# A nanobody against a DsrE family protein

The target is a DsrE family protein from Pseudomonadota: MANIFMKSSWGSDDPTRAAMVFGHGNALARAGHSIRIFLVGEAAPLAIEAVRASLFPVGWPSLAEQWRECVALGVDILVCDACRQARGVTPESIKDSGARIGTPADFVAGVEWSDKIVAE

The starting nanobody, numbered sequentially along its chain: QVQLVESGGGMVQPGGSLRLSCAASGFDFNVLAESWVRRAPGKGPEWVSDIILRLDKTWYADSVKGRFTISRDNAKNTLYLQMNSLKPEDTALYYCARGTRENGIVKDHWGQGTQVTVSS

Predicted starting complex, target first:
């Protein structure tokens, strides 16, 4: 069992890459690891249900399905506060998604908490 | 082994209501989420709703949001789907399903289903 910190900046700009952090996070969580996913940049709008429902990766399950699995597995999803504000993602959307708002201090804490880091 | 039995279906006029039940026999401590899925005549499965057991978090397909409510009675080990404002397009065979840590959310084991028919 390891603490694994994961970071992704992919969103609607590349649906397949956007989904990879969740697919890999789900696989690692199923293997018994503790997972935190930190979403930055274009990944921040993934906290919006309509965005997740519209993104279908090539050869992977839908992003909405993979996100729901992350939440069910207890994967800790954080959404960059500056990135979400710049893109109009509300705190309500983030709460409704099962994620939480992450600050630079949360990013530092995640890195320090981790045994391993995976960036998408 | 866990057995799932759906009930509560029937024939109803548009605008009517039904409450579906899904009784589970036995316990599976690895169950993370429960779902309703439906299959309209001649169509493949369509996801309707999830409930995440650990968090009591719920999600709905856009087509049913605001009309359907998923809930659970943990003491009875029973999943419910309250369906209000029913429309002819809700006509389908409704199944419950369970997601586990090993198999993911939305899943291999479905009951026989319960028929919902909405006709004028």
């Amino acid at each position: 069992m390891a603490n694994i910190f994961m970071k992704s900046s992919w969103g609607s700009d590349d649906p397949t890459r956007a989904a990879m952090v969740f697919g890999h996070g789900n696989a690692l969580a199923r293997a018994g690891h503790s997972i935190r996913i930190f979403l930055v940049g274009e990944a921040a709008p993934l906290a919006i249900e309509a965005v997740r429902a519209s993104l279908f990766p090539v050869g992977w399950p839908s992003l909405a399905e993979q996100w729901r699995e992350c939440v069910a597995l207890g994967v800790d999803i954080l959404v960059c506060d500056a990135c979400r504000q710049a893109r109009g993602v509300t705190p309500e959307s983030i709460k409704d998604s099962g994620a939480r708002i992450g600050t630079p201090a949360d990013f530092v804490a995640g890195v320090e908490w981790s045994d391993k880091i995976v960036a998408e | 082994q866990v057995q799932l039995v759906e009930s509560g279906g029937g024939m109803v006029q548009p605008g009517g209501s039904l409450r579906l039940s899904c009784a589970a026999s036995g316990f599976d401590f690895n169950v993370l989420a429960e779902s309703w899925v439906r299959r309209a005549p001649g169509k493949g499965p369509e996801w309707v709703s999830d409930i995440i057991l650990r968090l009591d978090k719920t999600w709905y397909a856009d087509s049913v949001k605001g009309r359907f409510t998923i809930s659970r009675d943990n003491a009875k080990n029973t999943l419910y789907l309250q369906m209000n404002s029913l429309k002819p397009e809700d006509t389908a065979l409704y199944y419950c399903a369970r997601g586990t840590r090993e198999n993911g959310i939305v899943k291999d084991h479905w009951g026989q289903g319960t028929q919902v028919t909405v006709s004028s």

All structures and binding outcomes here are computed predictions, untested by experiment.

## CDR2 and the central target helix

The modeled complex suggests that D to Y at position 50, R to W at 54 and G to R at 104 together loosen binding relative to the starting nanobody, which remains the parent sequence. In CDR2, D50 forms a salt bridge with target R68, and R54 hydrogen-bonds to the backbone of target V71. In CDR3, G104 only grazes the target. The mutant cannot be placed reliably, perhaps because aromatic rings replace both polar contacts.

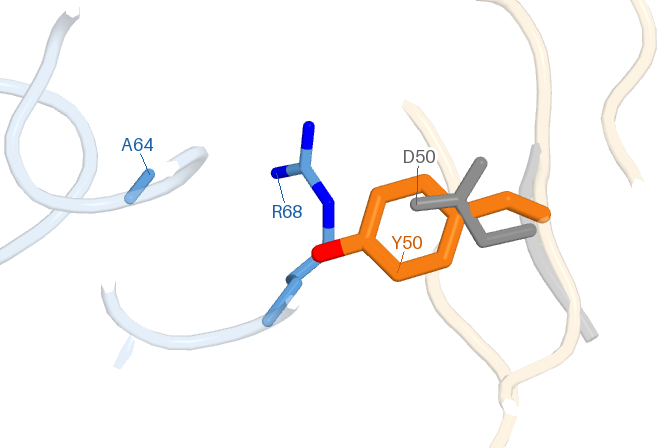
D to Y at 50 overlaid on the parent pose, with the old side chain gray, the new one orange and target A64 and R68 blue. These views use one predicted model apiece and draw its polar contacts as dashes; only those that persist from model to model count as bonds in the text.

Against the parent sequence, R to W at position 101 is predicted to bind worse. R101, in CDR3, hydrogen-bonds to the backbone of target A29 and rests against target L73. No dependable pose emerges, and a rigid indole may fit poorly where a flexible chain lies.

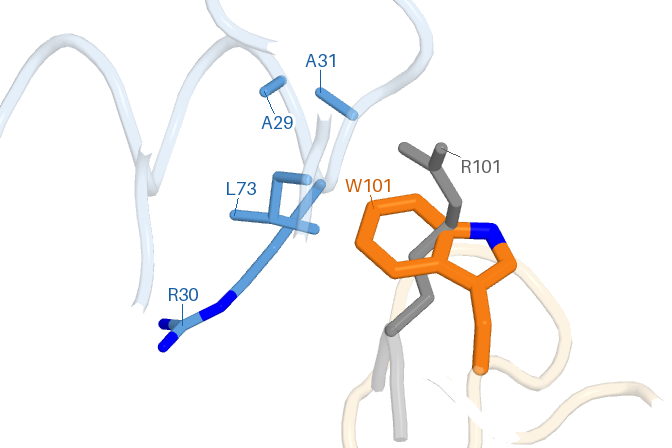
R to W at 101 overlaid on the parent pose, near target A29 and L73.

The mutant with L to W at position 32, K to Q at 57 and R to Y at 101 is expected to bind less tightly than the parent sequence. Besides changing R101, it alters CDR1's contact with target A72 and L73 and removes the lysine that bonds to target D96's backbone. Its placement is uncertain, and the three effects cannot be separated.

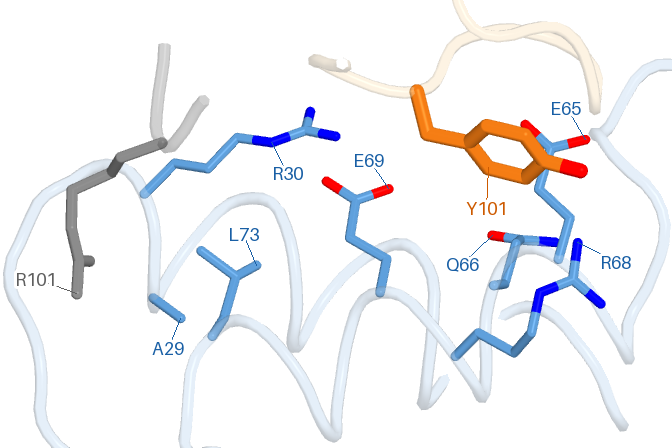
R to Y at 101 overlaid on the parent pose, near target A29, E69 and L73.

## CDR3 and target R30

The model suggests that D to E at position 108 leaves affinity far higher than before. D108 has no stable partner in the parent, whereas E108 forms a salt bridge with target R30. The extra methylene probably makes that pairing easier. Elsewhere, binder K57 gains a salt bridge with target D96, I52 meets target V71 and V106 meets target R30, while L32 loses target L73 and I105 loses target E69. This mutant becomes the parent sequence.

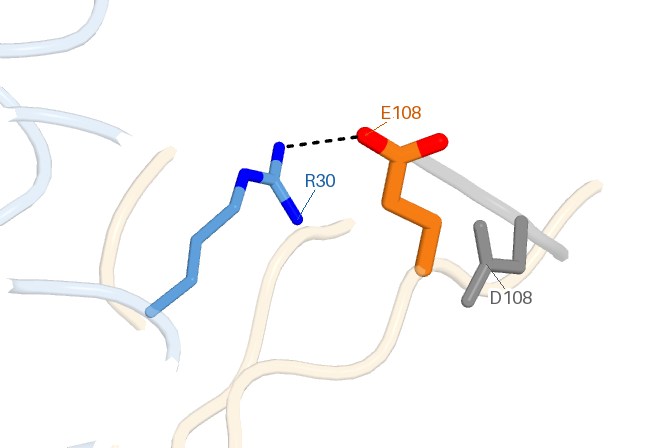
D to E at 108 beside target R30, with the old binder overlaid on the new pose.

## CDR2 from target R68 to D96

With A to I at position 33, I to W at 52 and W to E at 59, predicted affinity comes out far behind the parent sequence. Binder A33 skims target A72, I52 covers target V71 and A72, and W59 lies against target R68 and V71. The mutant has no reliable pose, plausibly because it crowds one part of this patch and uncovers another.

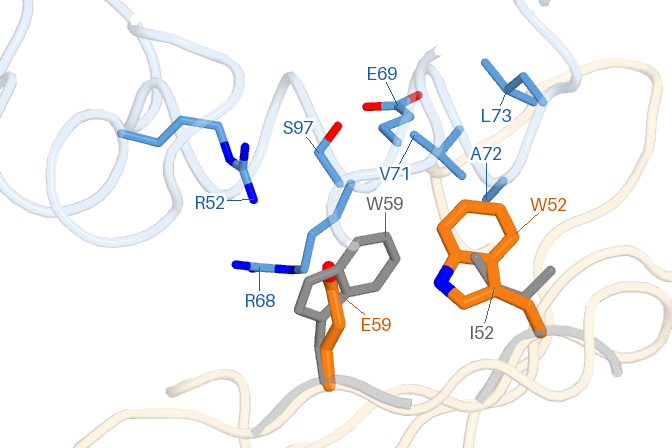
W to E at 59 and I to W at 52 overlaid on the parent pose, near target R68, V71 and A72.

Computed affinity decreases sharply following D to I at position 50, R to E at 54 and V to I at 106. Isoleucine cannot pair with target R68, and glutamate cannot donate R54's hydrogen bonds to the backbone of target V71 and A72. The change at 106, beside target R30 and L73, is milder, but no trustworthy pose shows which matters.

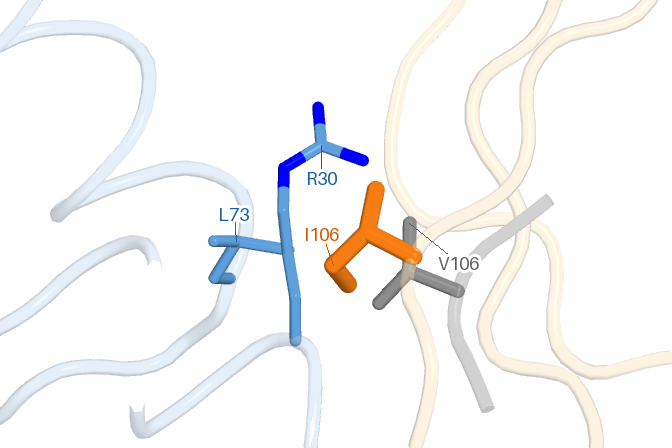
V to I at 106 overlaid on the parent pose, near target R30 and L73.

Modeling suggests that D to Y at position 50 alone greatly loosens binding. The salt bridge to target R68 is no longer possible, and the binder finds no convincing placement. The ring's bulk may matter as much as the missing charge.

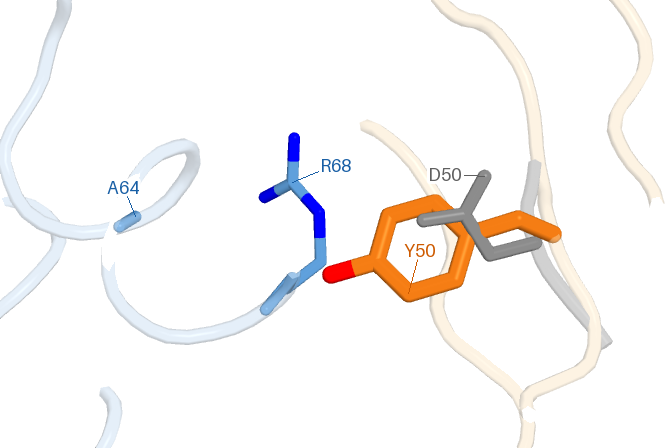
D to Y at 50 overlaid on the parent pose, near target A64 and R68.

Compared with the parent sequence, L to T at position 55, K to L at 57 and W to Q at 59 give a far worse prediction. L55 only brushes target V71, but K57 bonds to target D96 and W59 covers target R68 and V71. The pose is unresolved; losing the broad indole surface is one plausible cause.

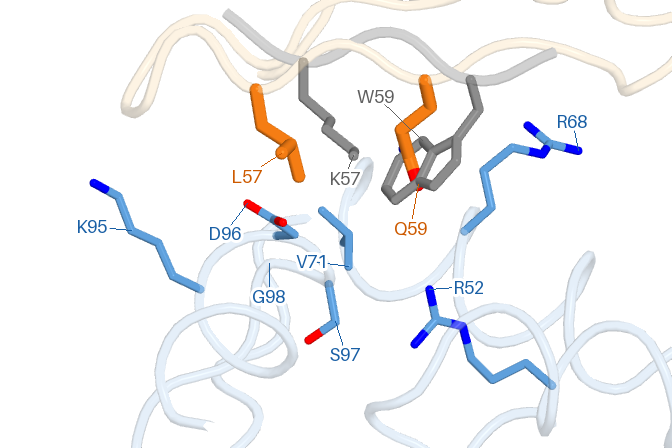
W to Q at 59 and K to L at 57, near target R68, V71 and D96.

The mutant with A to G at position 33, L to Y at 55 and K to I at 57 is predicted to bind far less tightly. Position 33 still grazes target A72, and Y55 now sits against target V71, but I57 only skims target residues 95 to 98. The binder shifts and R54 loses its bond to target V71's backbone, so the added packing apparently fails to offset the losses.

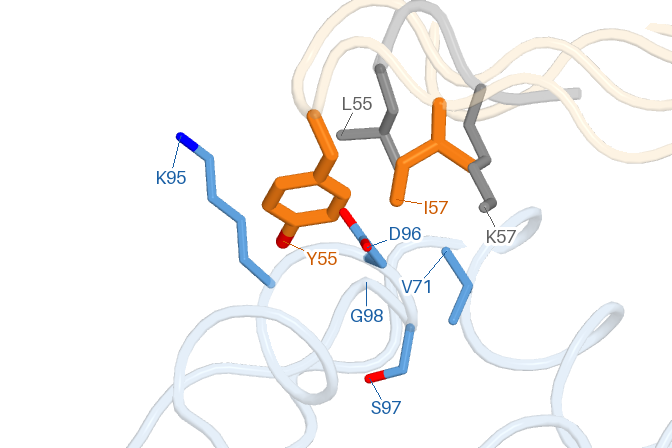
K to I at 57 and L to Y at 55, near target V71 and D96.

## Around target D96 and L73

The model suggests that K to L at position 57, I to R at 105 and V to I at 106 leave affinity higher than before. L57 trades polar bonds for packing against target D96. Position 105, formerly brushing target R30, hydrogen-bonds to target A31's backbone, and I106 retains the contact with target L73.

Binder W59 gains a bond to target D96's backbone, while L32 and A33 settle against target L73 and A72, respectively. D50 loses its salt bridge, I52 its packing with target A72 and R101 its bond to target A29, so these contacts appear dispensable here. No substitution earns sole credit, and all three enter the parent sequence.

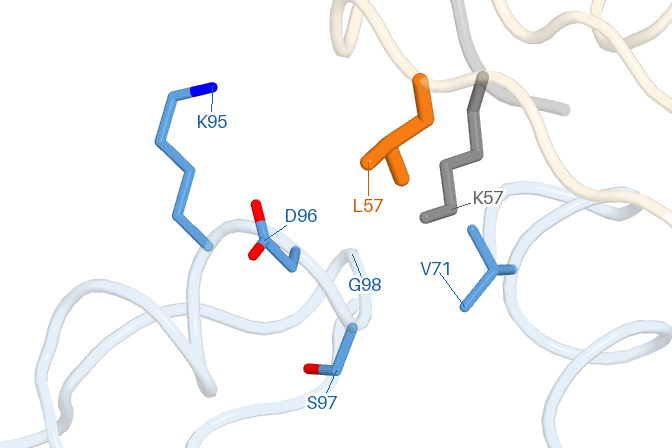
K to L at 57, near target V71 and D96.

With G to L at position 99, predicted affinity comes out about even, and the parent sequence is kept. Glycine makes no lasting contact, while leucine reaches from CDR3 to target A72 and L73. Extra hydrophobic contact does not automatically improve a design.

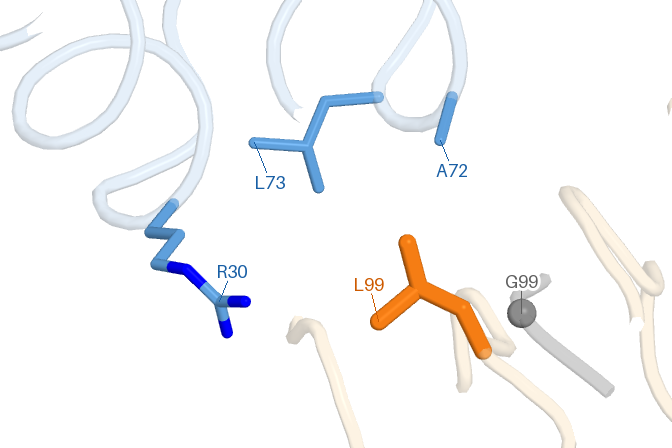
G to L at 99, near target R30, A72 and L73.

Expected affinity falls steeply following D to P at position 50, L to Y at 55 and R to K at 101. All three original residues touch the target only lightly, so their contacts do not explain the result. The mutant cannot be positioned with confidence; proline might distort the strand carrying position 50.

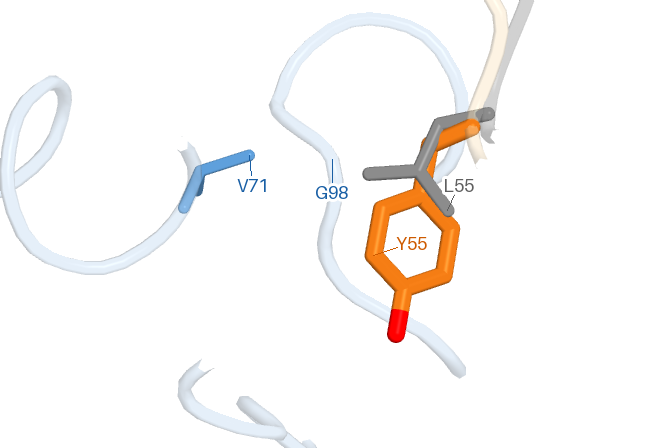
L to Y at 55 overlaid on the parent pose, near target V71 and G98.

The modeled complex suggests that E to L at position 34, L to V at 53 and G to L at 99 tighten binding. Positions 34 and 53 make no consistent target contact before or after, and L99 only grazes target R30, A72 and L73. Binder I52 regains target A72 as A33 loses it, and R54 adds packing against target G74. Since L99 alone makes little difference, an indirect adjustment of the loops seems likely. All three substitutions join the parent sequence.

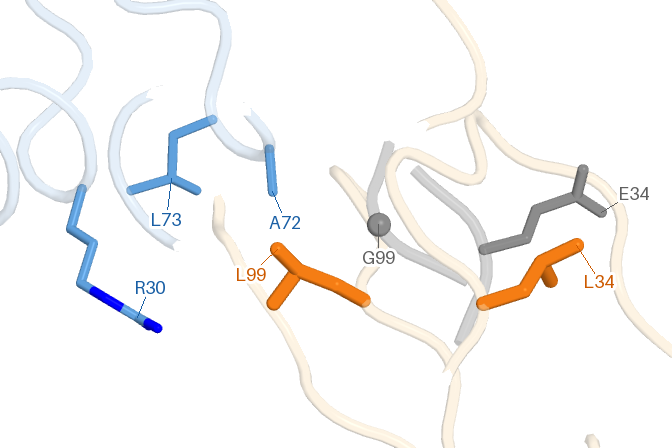
G to L at 99 and E to L at 34, with target R30, A72 and L73.

## CDR2 and target residues 95 to 98

Against this parent sequence, W to Y at position 59 is predicted to bind far worse. W59 lies across target R68, V71 and S97 and hydrogen-bonds to target D96's backbone. Y59 keeps only the packing with target R68 and bonds to target S97's backbone instead. R54 also loses target G74, and relief of a like-charge approach between binder D62 and target E49 does not compensate. The site seems to need the indole's particular size and geometry.

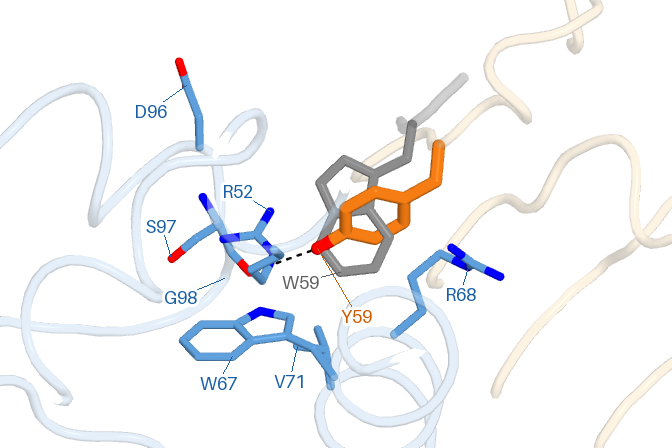
W to Y at 59, near target R68, V71, D96 and S97.

The mutant with L to S at position 55, L to Y at 57 and W to Q at 59 is expected to bind far less tightly. It replaces the leucines resting on target G98 and D96 along with the tryptophan, and yields no credible pose. This fits a need for W59 without isolating it.

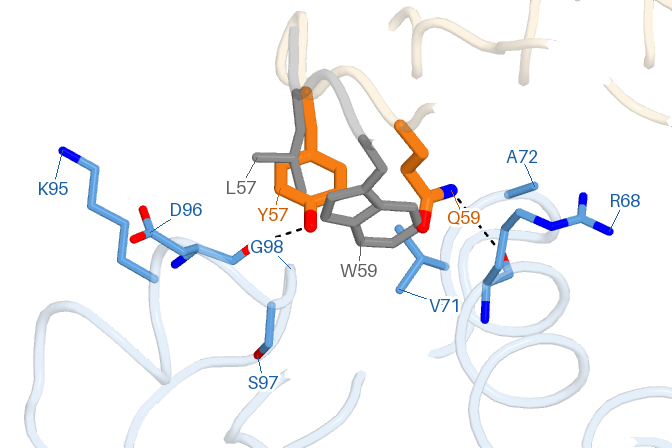
W to Q at 59 and L to Y at 57, near target R68, V71 and D96.

The model suggests that R to F at position 54, L to Q at 57 and E to D at 108 leave affinity far lower. Phenylalanine's ring cannot supply R54's hydrogen bond to target V71, glutamine makes the surface facing target D96 more polar, and aspartate shortens target R30's partner. With the pose undetermined, any could contribute.

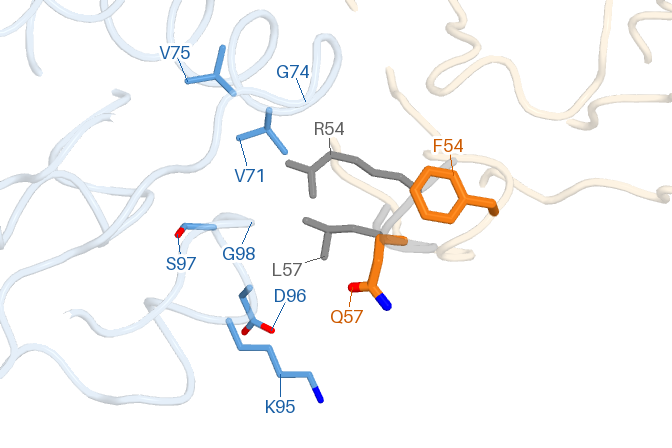
R to F at 54 and L to Q at 57 overlaid on the parent pose, near target V71, G74 and D96.

With L to K at position 57, R to I at 105 and E to D at 108, computed affinity comes out far behind the parent sequence. K57 bonds to target D96's backbone while W59 loses its own bond there, suggesting competition. Neither residue at 105 holds a steady contact. D108 still pairs with target R30, so the mere presence of that salt bridge cannot explain the difference.

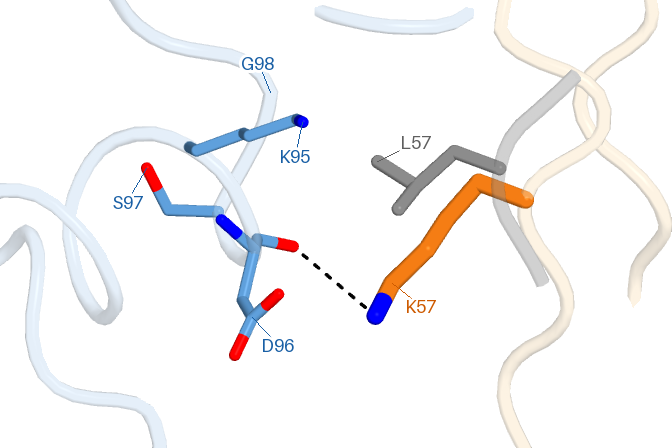
L to K at 57, near target residues 95 to 98.

## The whole interface

The best design carries L34, V53, L57, L99, R105, I106 and E108, and is predicted to bind far better than the start, with a confidently modeled interface: QVQLVESGGGMVQPGGSLRLSCAASGFDFNVLALSWVRRAPGKGPEWVSDIIVRLDLTWYADSVKGRFTISRDNAKNTLYLQMNSLKPEDTALYYCARLTRENGRIKEHWGQGTQVTVSS

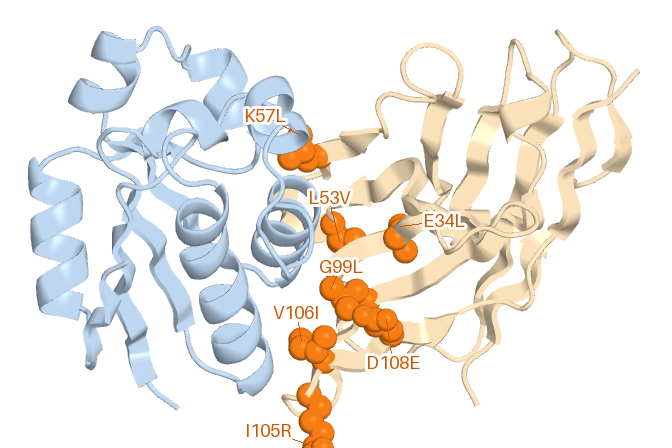
The final complex, with the target pale blue, the binder pale orange and side chains changed from the start as orange spheres.

The predictions favor tryptophan at binder position 59, spanning target R68, V71 and S97, and glutamate at 108, facing target R30. Single substitutions support both. Less directly, they favor aliphatic side chains at 32, 52 and 106 around target residues 71 to 73, and leucines at 55 and 57 against target G98 and D96. Arginines at 54 and 101 supply hydrogen bonds to the target backbone, while framework W47 rests on target R68 and K65 pairs with target E49.

The predictions disfavor tyrosine at 50 or 59 and tryptophan at 101. Every mutant replacing R54 also fares worse, though always alongside other substitutions, so keeping that arginine is the safer choice.